Aspartate 1-decarboxylase offers a binder a chemically mixed site: aromatic and aliphatic side chains on β-strands and loops, interspersed with polar and charged groups. The problem is to cover these nonpolar surfaces while leaving no buried polar atom without a partner. Here a 79-residue helical minibinder is varied against the bacterial enzyme. All structures and effects are predicted, and none rests on a binding measurement.

Target sequence: MLIRVCMAKIHRATVTQAELNYVGSITIDEDLLDASGMKPFQYVNITNISNAVFWQTYIMPGKRGEGTICLNGPPARLFQKGDKIIILAEAWLEPSELKDLNPVVVFVDDRNKVTEVKKHKAISN

Starting binder sequence: SERRKELLTVIAHMIEYYSEKNGIDIDDMARGVARYAKAYSQGASDEALLAALPPGLPPDARDVFLAVLPERLDELAND

The starting design engages the target through helices 1 and 4. On helix 1, Val10 lies against target Tyr43 and Tyr58, while His13, Met14, Tyr17 and Tyr18 gather around target Phe41. On helix 4, Val64, Val68 and Arg72 follow the target from Pro40 to Tyr43. Every substitution is in the binder and is made on the best design so far, initially this one.

## Variant 1

Taken as a pair, p.Tyr17Ile/p.Tyr18Val may well bind far less tightly than the starting design, according to the prediction. Both tyrosines originally rest on target Phe41, and Tyr17 also reaches target Met60 and Pro61. The variant has no reliable pose, but short, branched side chains probably cannot cover the same surface.

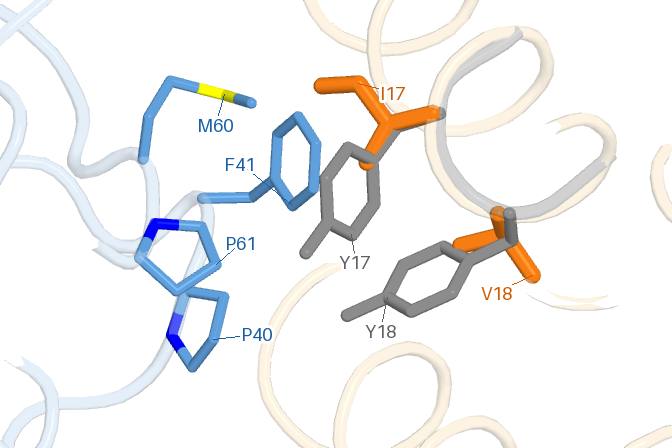
Substitutions p.Tyr17Ile/p.Tyr18Val overlaid on the earlier pose near target Pro40, Phe41, Met60 and Pro61, with old side chains gray, new ones orange and target residues blue. Dashes in these pictures mark polar contacts in a single prediction; the text follows the consensus of the predictions, so the two can differ.

## Variant 2

Evaluated next, p.His13Leu/p.Val64Glu/p.Glu71Met is predicted to bind much more weakly than the starting design. No dependable model of the complex emerges. Leucine cannot reproduce the hydrogen bond from His13 to target Tyr58, and glutamate puts a charge where Val64 meets target Pro40. Glu71 only grazes target Trp92. Any of the substitutions could contribute.

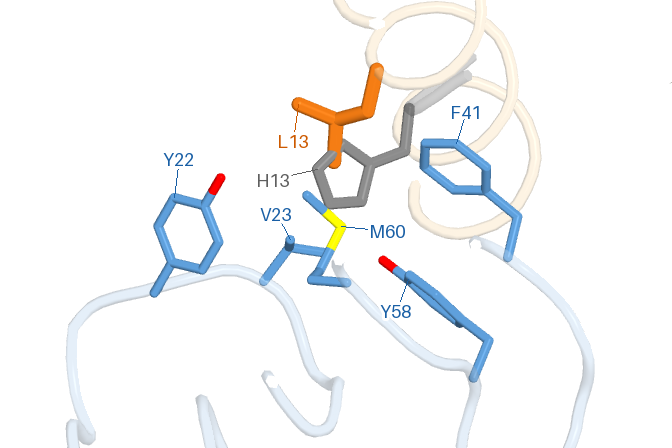
Substitution p.His13Leu with target Tyr22, Val23, Phe41, Tyr58 and Met60.

## Variant 3

With p.His13Phe/p.Ala67Gly, the result is a looser predicted binder than the starting design. Its placement is uncertain. Phenylalanine keeps a ring at position 13 but lacks the nitrogens for hydrogen bonding to target Tyr58. Ala67 scarcely meets target Lys39, so glycine there might instead act by loosening helix 4.

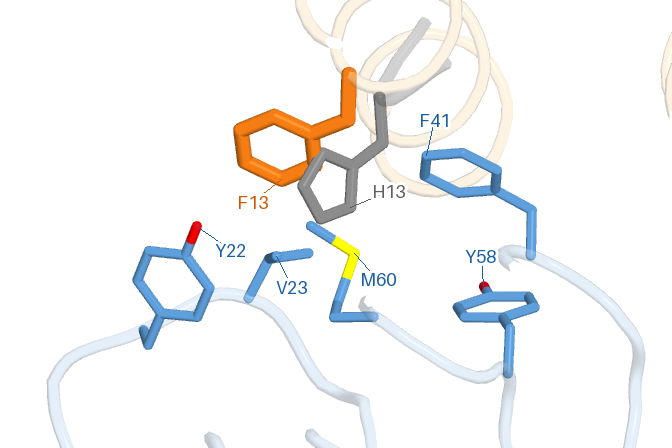
Substitution p.His13Phe with target Tyr22, Val23, Phe41, Tyr58 and Met60.

## Variant 4

The p.Arg3Pro/p.Met14Lys substitutions sharply reduce predicted affinity. The model gives no trustworthy pose. Lysine brings a charge to the spot where Met14 packs against target Phe41, which may be costly to bury. Proline replaces an arginine that only brushes target Tyr43 and could alter the start of helix 1.

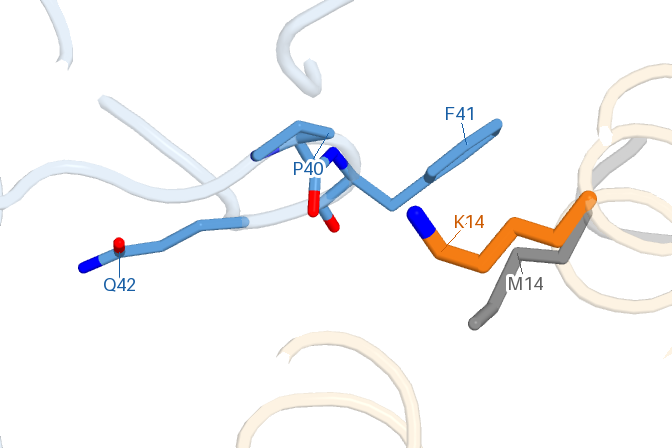
Substitution p.Met14Lys overlaid on the earlier pose near target Pro40, Phe41 and Gln42.

## Variant 5

Taken together, p.Glu6Tyr/p.His13Lys/p.Arg72Pro may well bind more tightly than the starting design, according to the prediction. Glu6 hardly reaches target Tyr43, whereas Tyr6 lies against target Val23, Gly24 and Tyr58, hydrogen bonding to the Gly24 backbone and to Thr57. Lys13 gives up histidine's hydrogen bond to target Tyr58 and rests on target Tyr22, Val23 and Met60. Position 72 moves from target Tyr43 to Tyr58.

Elsewhere, binder Leu7 meets target Tyr58, Val64 meets target Lys39, and Tyr17 gains a hydrogen bond to target Glu30. Wider coverage of the target loop at residues 22–24 is a plausible cause, although no substitution is isolated. All three are carried forward.

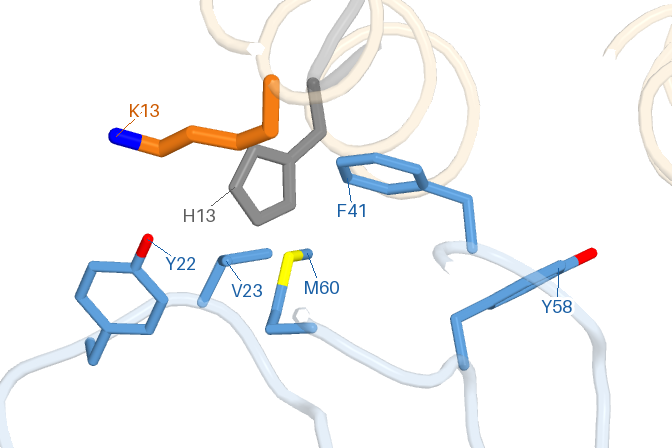
Substitution p.His13Lys with target Tyr22, Val23, Phe41, Tyr58 and Met60.

## Variant 6

On evaluation, p.Val10Ile/p.Glu71Gln is predicted to bind more strongly than the best design so far. Ile10 keeps valine's contact with target Tyr58 and adds a methylene group. Gln71 retains glutamate's contact with target Tyr43 and extends to Tyr58, which also gains a hydrogen bond from binder Glu75. Fuller packing and a neutral amide may both suit these rings. The pair is retained.

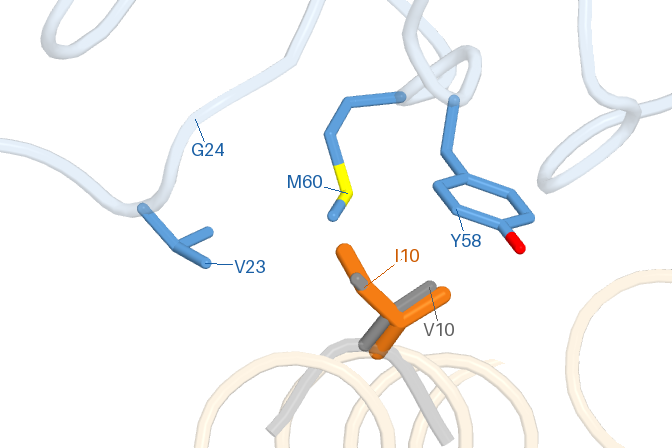
Substitution p.Val10Ile with target Val23, Gly24, Tyr58 and Met60.

## Variant 7

The next variant, p.Ile10Met/p.Lys13Val/p.Gln71Val, is a far looser predicted binder than the best design so far. It cannot be placed with confidence. Valine may be too short to replace Lys13 against target Tyr22, Val23 and Met60, or Gln71 against target Tyr43 and Tyr58. Methionine also trades the compact shape of Ile10 for a flexible chain.

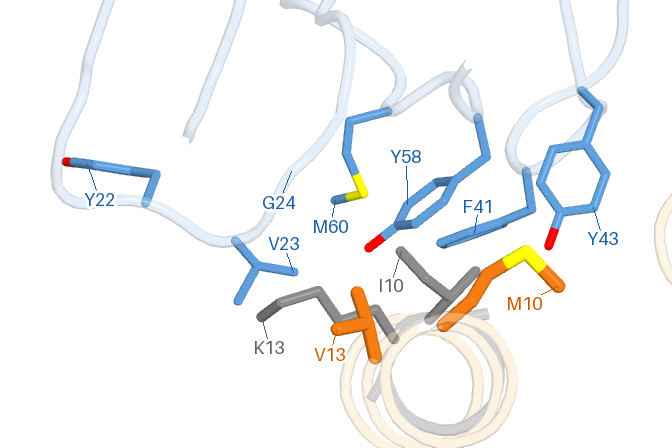
Substitutions p.Ile10Met and p.Lys13Val with target Tyr22, Val23, Phe41, Tyr43, Tyr58 and Met60.

## Variant 8

The p.Tyr17Leu substitution greatly reduces predicted affinity. Tyr17 packs against target Pro40, Phe41 and Pro61 while hydrogen bonding to target Glu30; with leucine, no reliable pose remains. Because this substitution stands alone, it suggests that hydrophobicity is insufficient here and that the ring, the hydroxyl or both are needed.

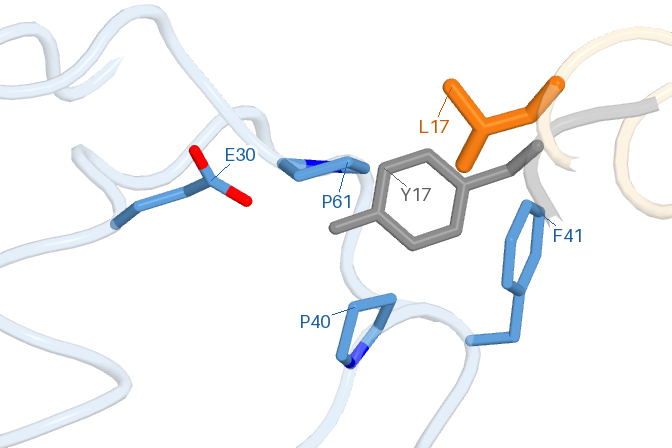
Substitution p.Tyr17Leu with target Glu30, Pro40, Phe41 and Pro61.

## Variant 9

Taken alone, p.Val68Ile may well give tighter binding than the best design so far, as modelled. Val68 touches target Lys39, Phe41 and Gln42, but Ile68 touches only Gln42. Binder Tyr18 exchanges packing on target Phe41 for a hydrogen bond to the target Pro40 backbone. Binder Tyr6 loses its bond to target Thr57, and Thr9 leaves target Val23. These contacts do not readily explain the gain, though the larger side chain may reseat the binder. Ile68 is carried forward.

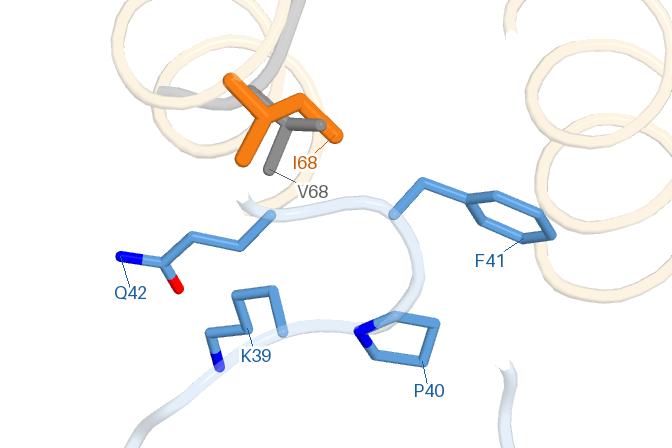
Substitution p.Val68Ile with target Lys39, Pro40, Phe41 and Gln42.

## Variant 10

Evaluated together, p.Ile10Tyr/p.Tyr17Gln give much weaker predicted binding than the best design so far. The pose is unresolved. Tyrosine may crowd the space that Ile10 fills beside target Tyr58. Glutamine can hydrogen bond, but lacks the ring that Tyr17 lays against target Pro40, Phe41 and Pro61.

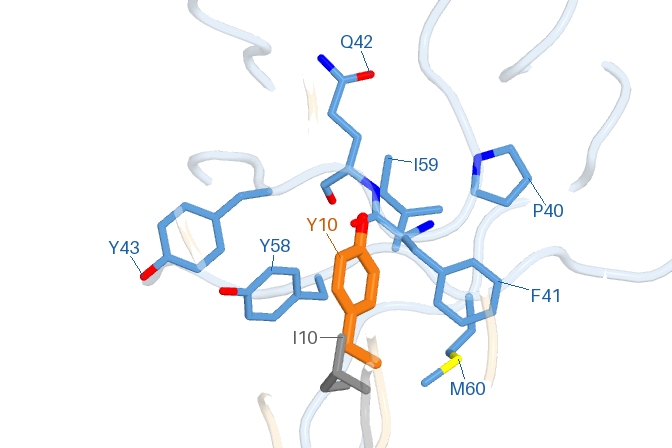
Substitution p.Ile10Tyr overlaid on the earlier pose near target Phe41, Tyr43, Tyr58 and Met60.

## Variant 11

With p.Met14Leu, the result is a far looser predicted binder than the best design so far. Met14 rests on target Phe41, and the leucine variant finds no dependable pose. Both residues are nonpolar and similar in volume, so the fit probably depends on methionine's unbranched, flexible shape or on its sulfur meeting the ring.

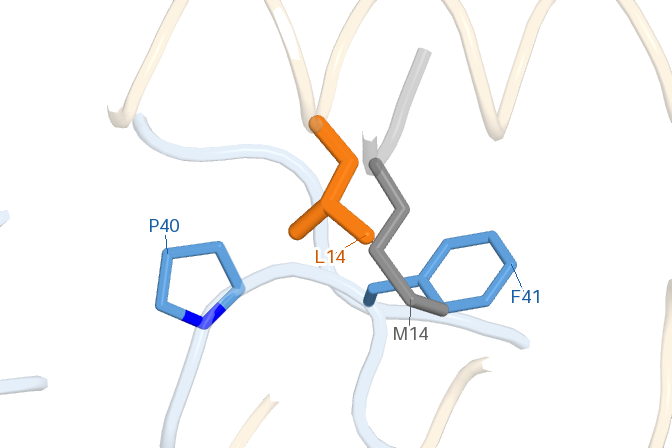
Substitution p.Met14Leu with target Pro40 and Phe41.

## Variant 12

The p.Lys13His/p.Gly56Asp/p.Pro72Arg substitutions strongly reduce predicted affinity. His13 keeps lysine's contacts with target Val23, Phe41 and Met60 and adds packing and hydrogen bonds with target Tyr22 and Tyr58. Arg72 leaves target Tyr58 to pack on and hydrogen bond with Tyr43. Loop position 56 makes no lasting contact in either form.

The pose shifts, however. Although binder Ile10, Tyr17 and Tyr18 gain contacts, Tyr6 loses target Val23 and Gly24, including the backbone hydrogen bond. That loss may outweigh the new interactions.

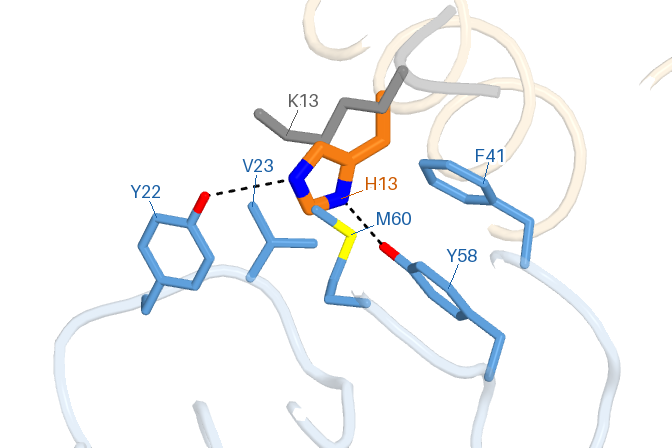
Substitution p.Lys13His with target Tyr22, Val23, Phe41, Tyr58 and Met60.

## Variant 13

Taken as a set, p.Thr9Lys/p.Lys13Glu/p.Glu75Leu is expected to bind far less tightly than the best design so far. No credible pose is found. Glutamate reverses the charge and shortens the chain that Lys13 lays against target Val23, Phe41 and Met60. Leucine cannot keep the Glu75 hydrogen bond to target Tyr58. Thr9 only skims target Val23, and the individual effects remain unknown.

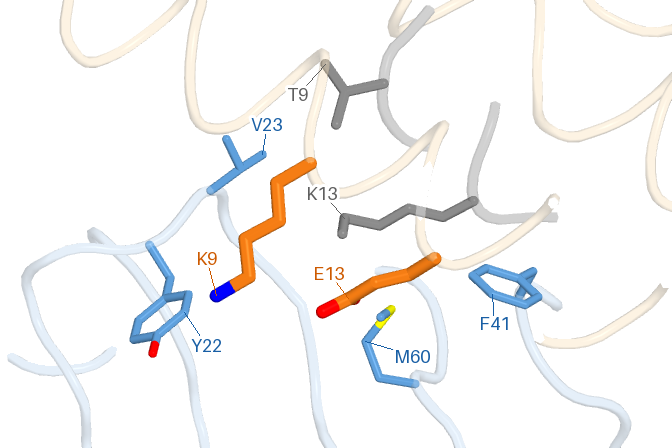
Substitutions p.Thr9Lys and p.Lys13Glu with target Tyr22, Val23, Phe41 and Met60.

## Variant 14

On evaluation, p.Ile10His/p.Val64Tyr is predicted to bind much more weakly than the best design so far. The model cannot settle on a pose. Rings replace the compact aliphatic side chains of Ile10, against target Tyr58, and Val64, against target Lys39. Either might be a poor steric fit, and histidine adds polarity.

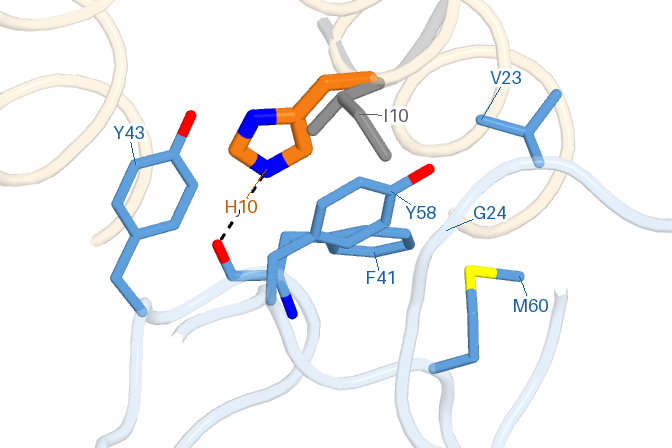
Substitution p.Ile10His with target Val23, Gly24, Phe41, Tyr43, Tyr58 and Met60.

## Variant 15

With p.Pro55Lys, the result is about as tight a predicted binder as the best design so far. Neither proline nor lysine at this loop position touches the target consistently, which probably explains the tolerance. The substitution is not retained.

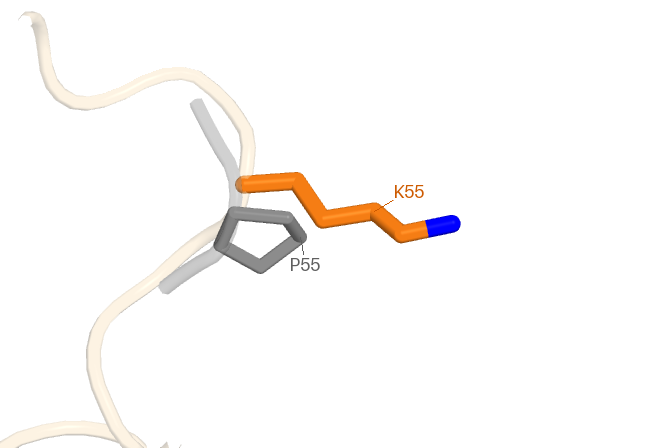
Substitution p.Pro55Lys, with no target residue close enough to be drawn.

## Variant 16

The p.Pro59Glu substitution is roughly neutral for predicted affinity. This helix 4 position makes no persistent target contact before or after. Binder Lys13 gains a hydrogen bond to target Tyr22 without evident benefit, and Pro59 is kept.

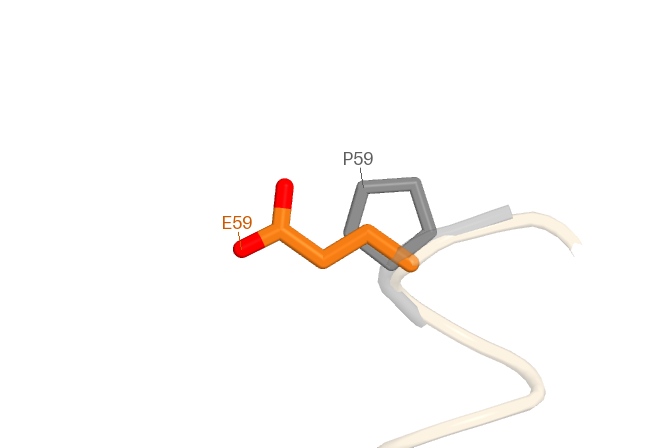
Substitution p.Pro59Glu, with no target residue close enough to be drawn.

## Variant 17

Taken together, p.Tyr6Leu/p.Met14Glu are expected to give far looser binding than the best design so far. The complex has no reliable pose. Leucine lacks the ring and hydroxyl with which Tyr6 engages target Val23, Gly24 and Tyr58, while glutamate puts a carboxylate where Met14 meets target Phe41. Either could account for the loss.

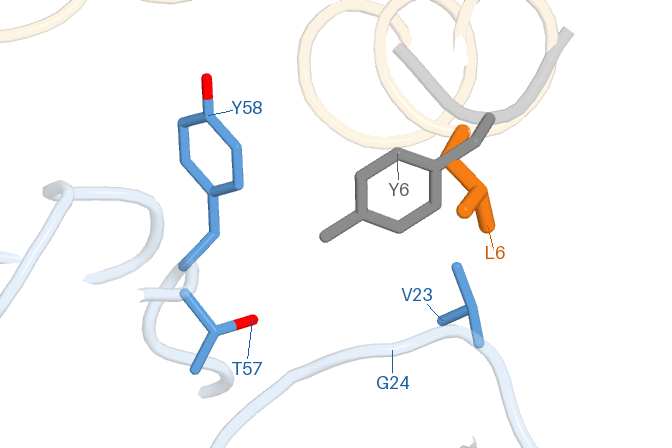
Substitution p.Tyr6Leu overlaid on the earlier pose near target Val23, Gly24, Thr57 and Tyr58.

## Variant 18

Evaluated singly, p.Leu7Ala is predicted to bind much more weakly than the best design so far. Leu7 packs against target Tyr58, whereas alanine makes no lasting contact. Binder Lys13 also loses target Val23 and Phe41, and Tyr18 loses its bond to the target Pro40 backbone. New contacts from binder Tyr6, Thr9 and Lys13 apparently do not compensate, suggesting that Leu7 helps seat helix 1.

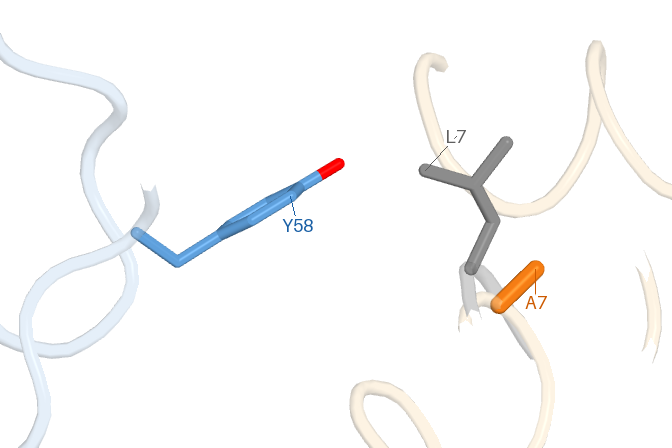
Substitution p.Leu7Ala with target Tyr58.

## Variant 19

The p.Tyr6Phe/p.Gln71Lys variant is a far looser predicted binder than the best design so far. Phe6 still packs against target Val23, Gly24 and Tyr58 but cannot hydrogen bond to the Gly24 backbone. Lys71 keeps glutamine's contacts with target Tyr43 and Tyr58 while adding a charge. Binder Tyr18 regains target Phe41, and Lys13 loses target Val23. The missing hydroxyl is a plausible cause, but the lysine cannot be excluded.

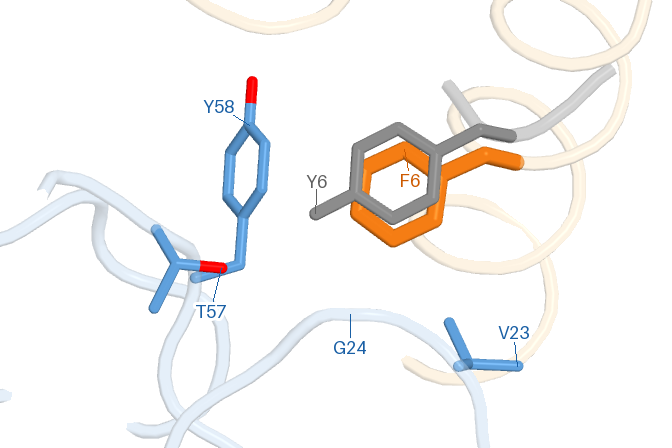
Substitution p.Tyr6Phe with target Val23, Gly24, Thr57 and Tyr58.

## Final design and preferences of the site

The best design overall is variant 9, carrying p.Glu6Tyr/p.Val10Ile/p.His13Lys/p.Val68Ile/p.Glu71Gln/p.Arg72Pro. It is predicted to bind far more tightly than the starting design, and its interface is modelled with confidence.

Final binder sequence: SERRKYLLTIIAKMIEYYSEKNGIDIDDMARGVARYAKAYSQGASDEALLAALPPGLPPDARDVFLAILPQPLDELAND

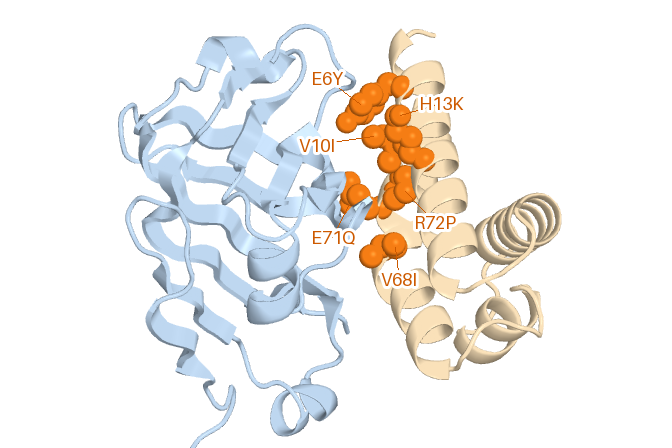
The final complex, with the target pale blue, the binder pale orange and side chains that differ from the start shown as orange spheres.

The predictions favor a binder that surrounds target Tyr58 and Phe41. Around Tyr58, they favor aliphatic packing from binder Leu7 and Ile10, supported by Gln71, Pro72 and a hydrogen bond from Glu75. Around Phe41, they favor unbranched methionine at binder position 14, the long chain of Lys13, and Tyr17, whose hydroxyl reaches target Glu30. Binder Tyr6 and Tyr18 add hydrogen bonds to the target backbone at Gly24 and Pro40, while the aliphatic Val64 and Ile68 meet target Lys39 and Gln42.

Single substitutions support Leu7, Met14, Tyr17 and Ile68 most directly; the other preferences rest on combined changes. The predictions argue against alanine at binder position 7 and leucine at 14 or 17. More tentatively, they disfavor rings at 10, charges at 14 and loss of the Tyr6 hydroxyl. Positions 55 and 59 tolerate the charged residues tried. Throughout, the models appear to favor side chains that fit and preserve the pose over those that merely add contacts.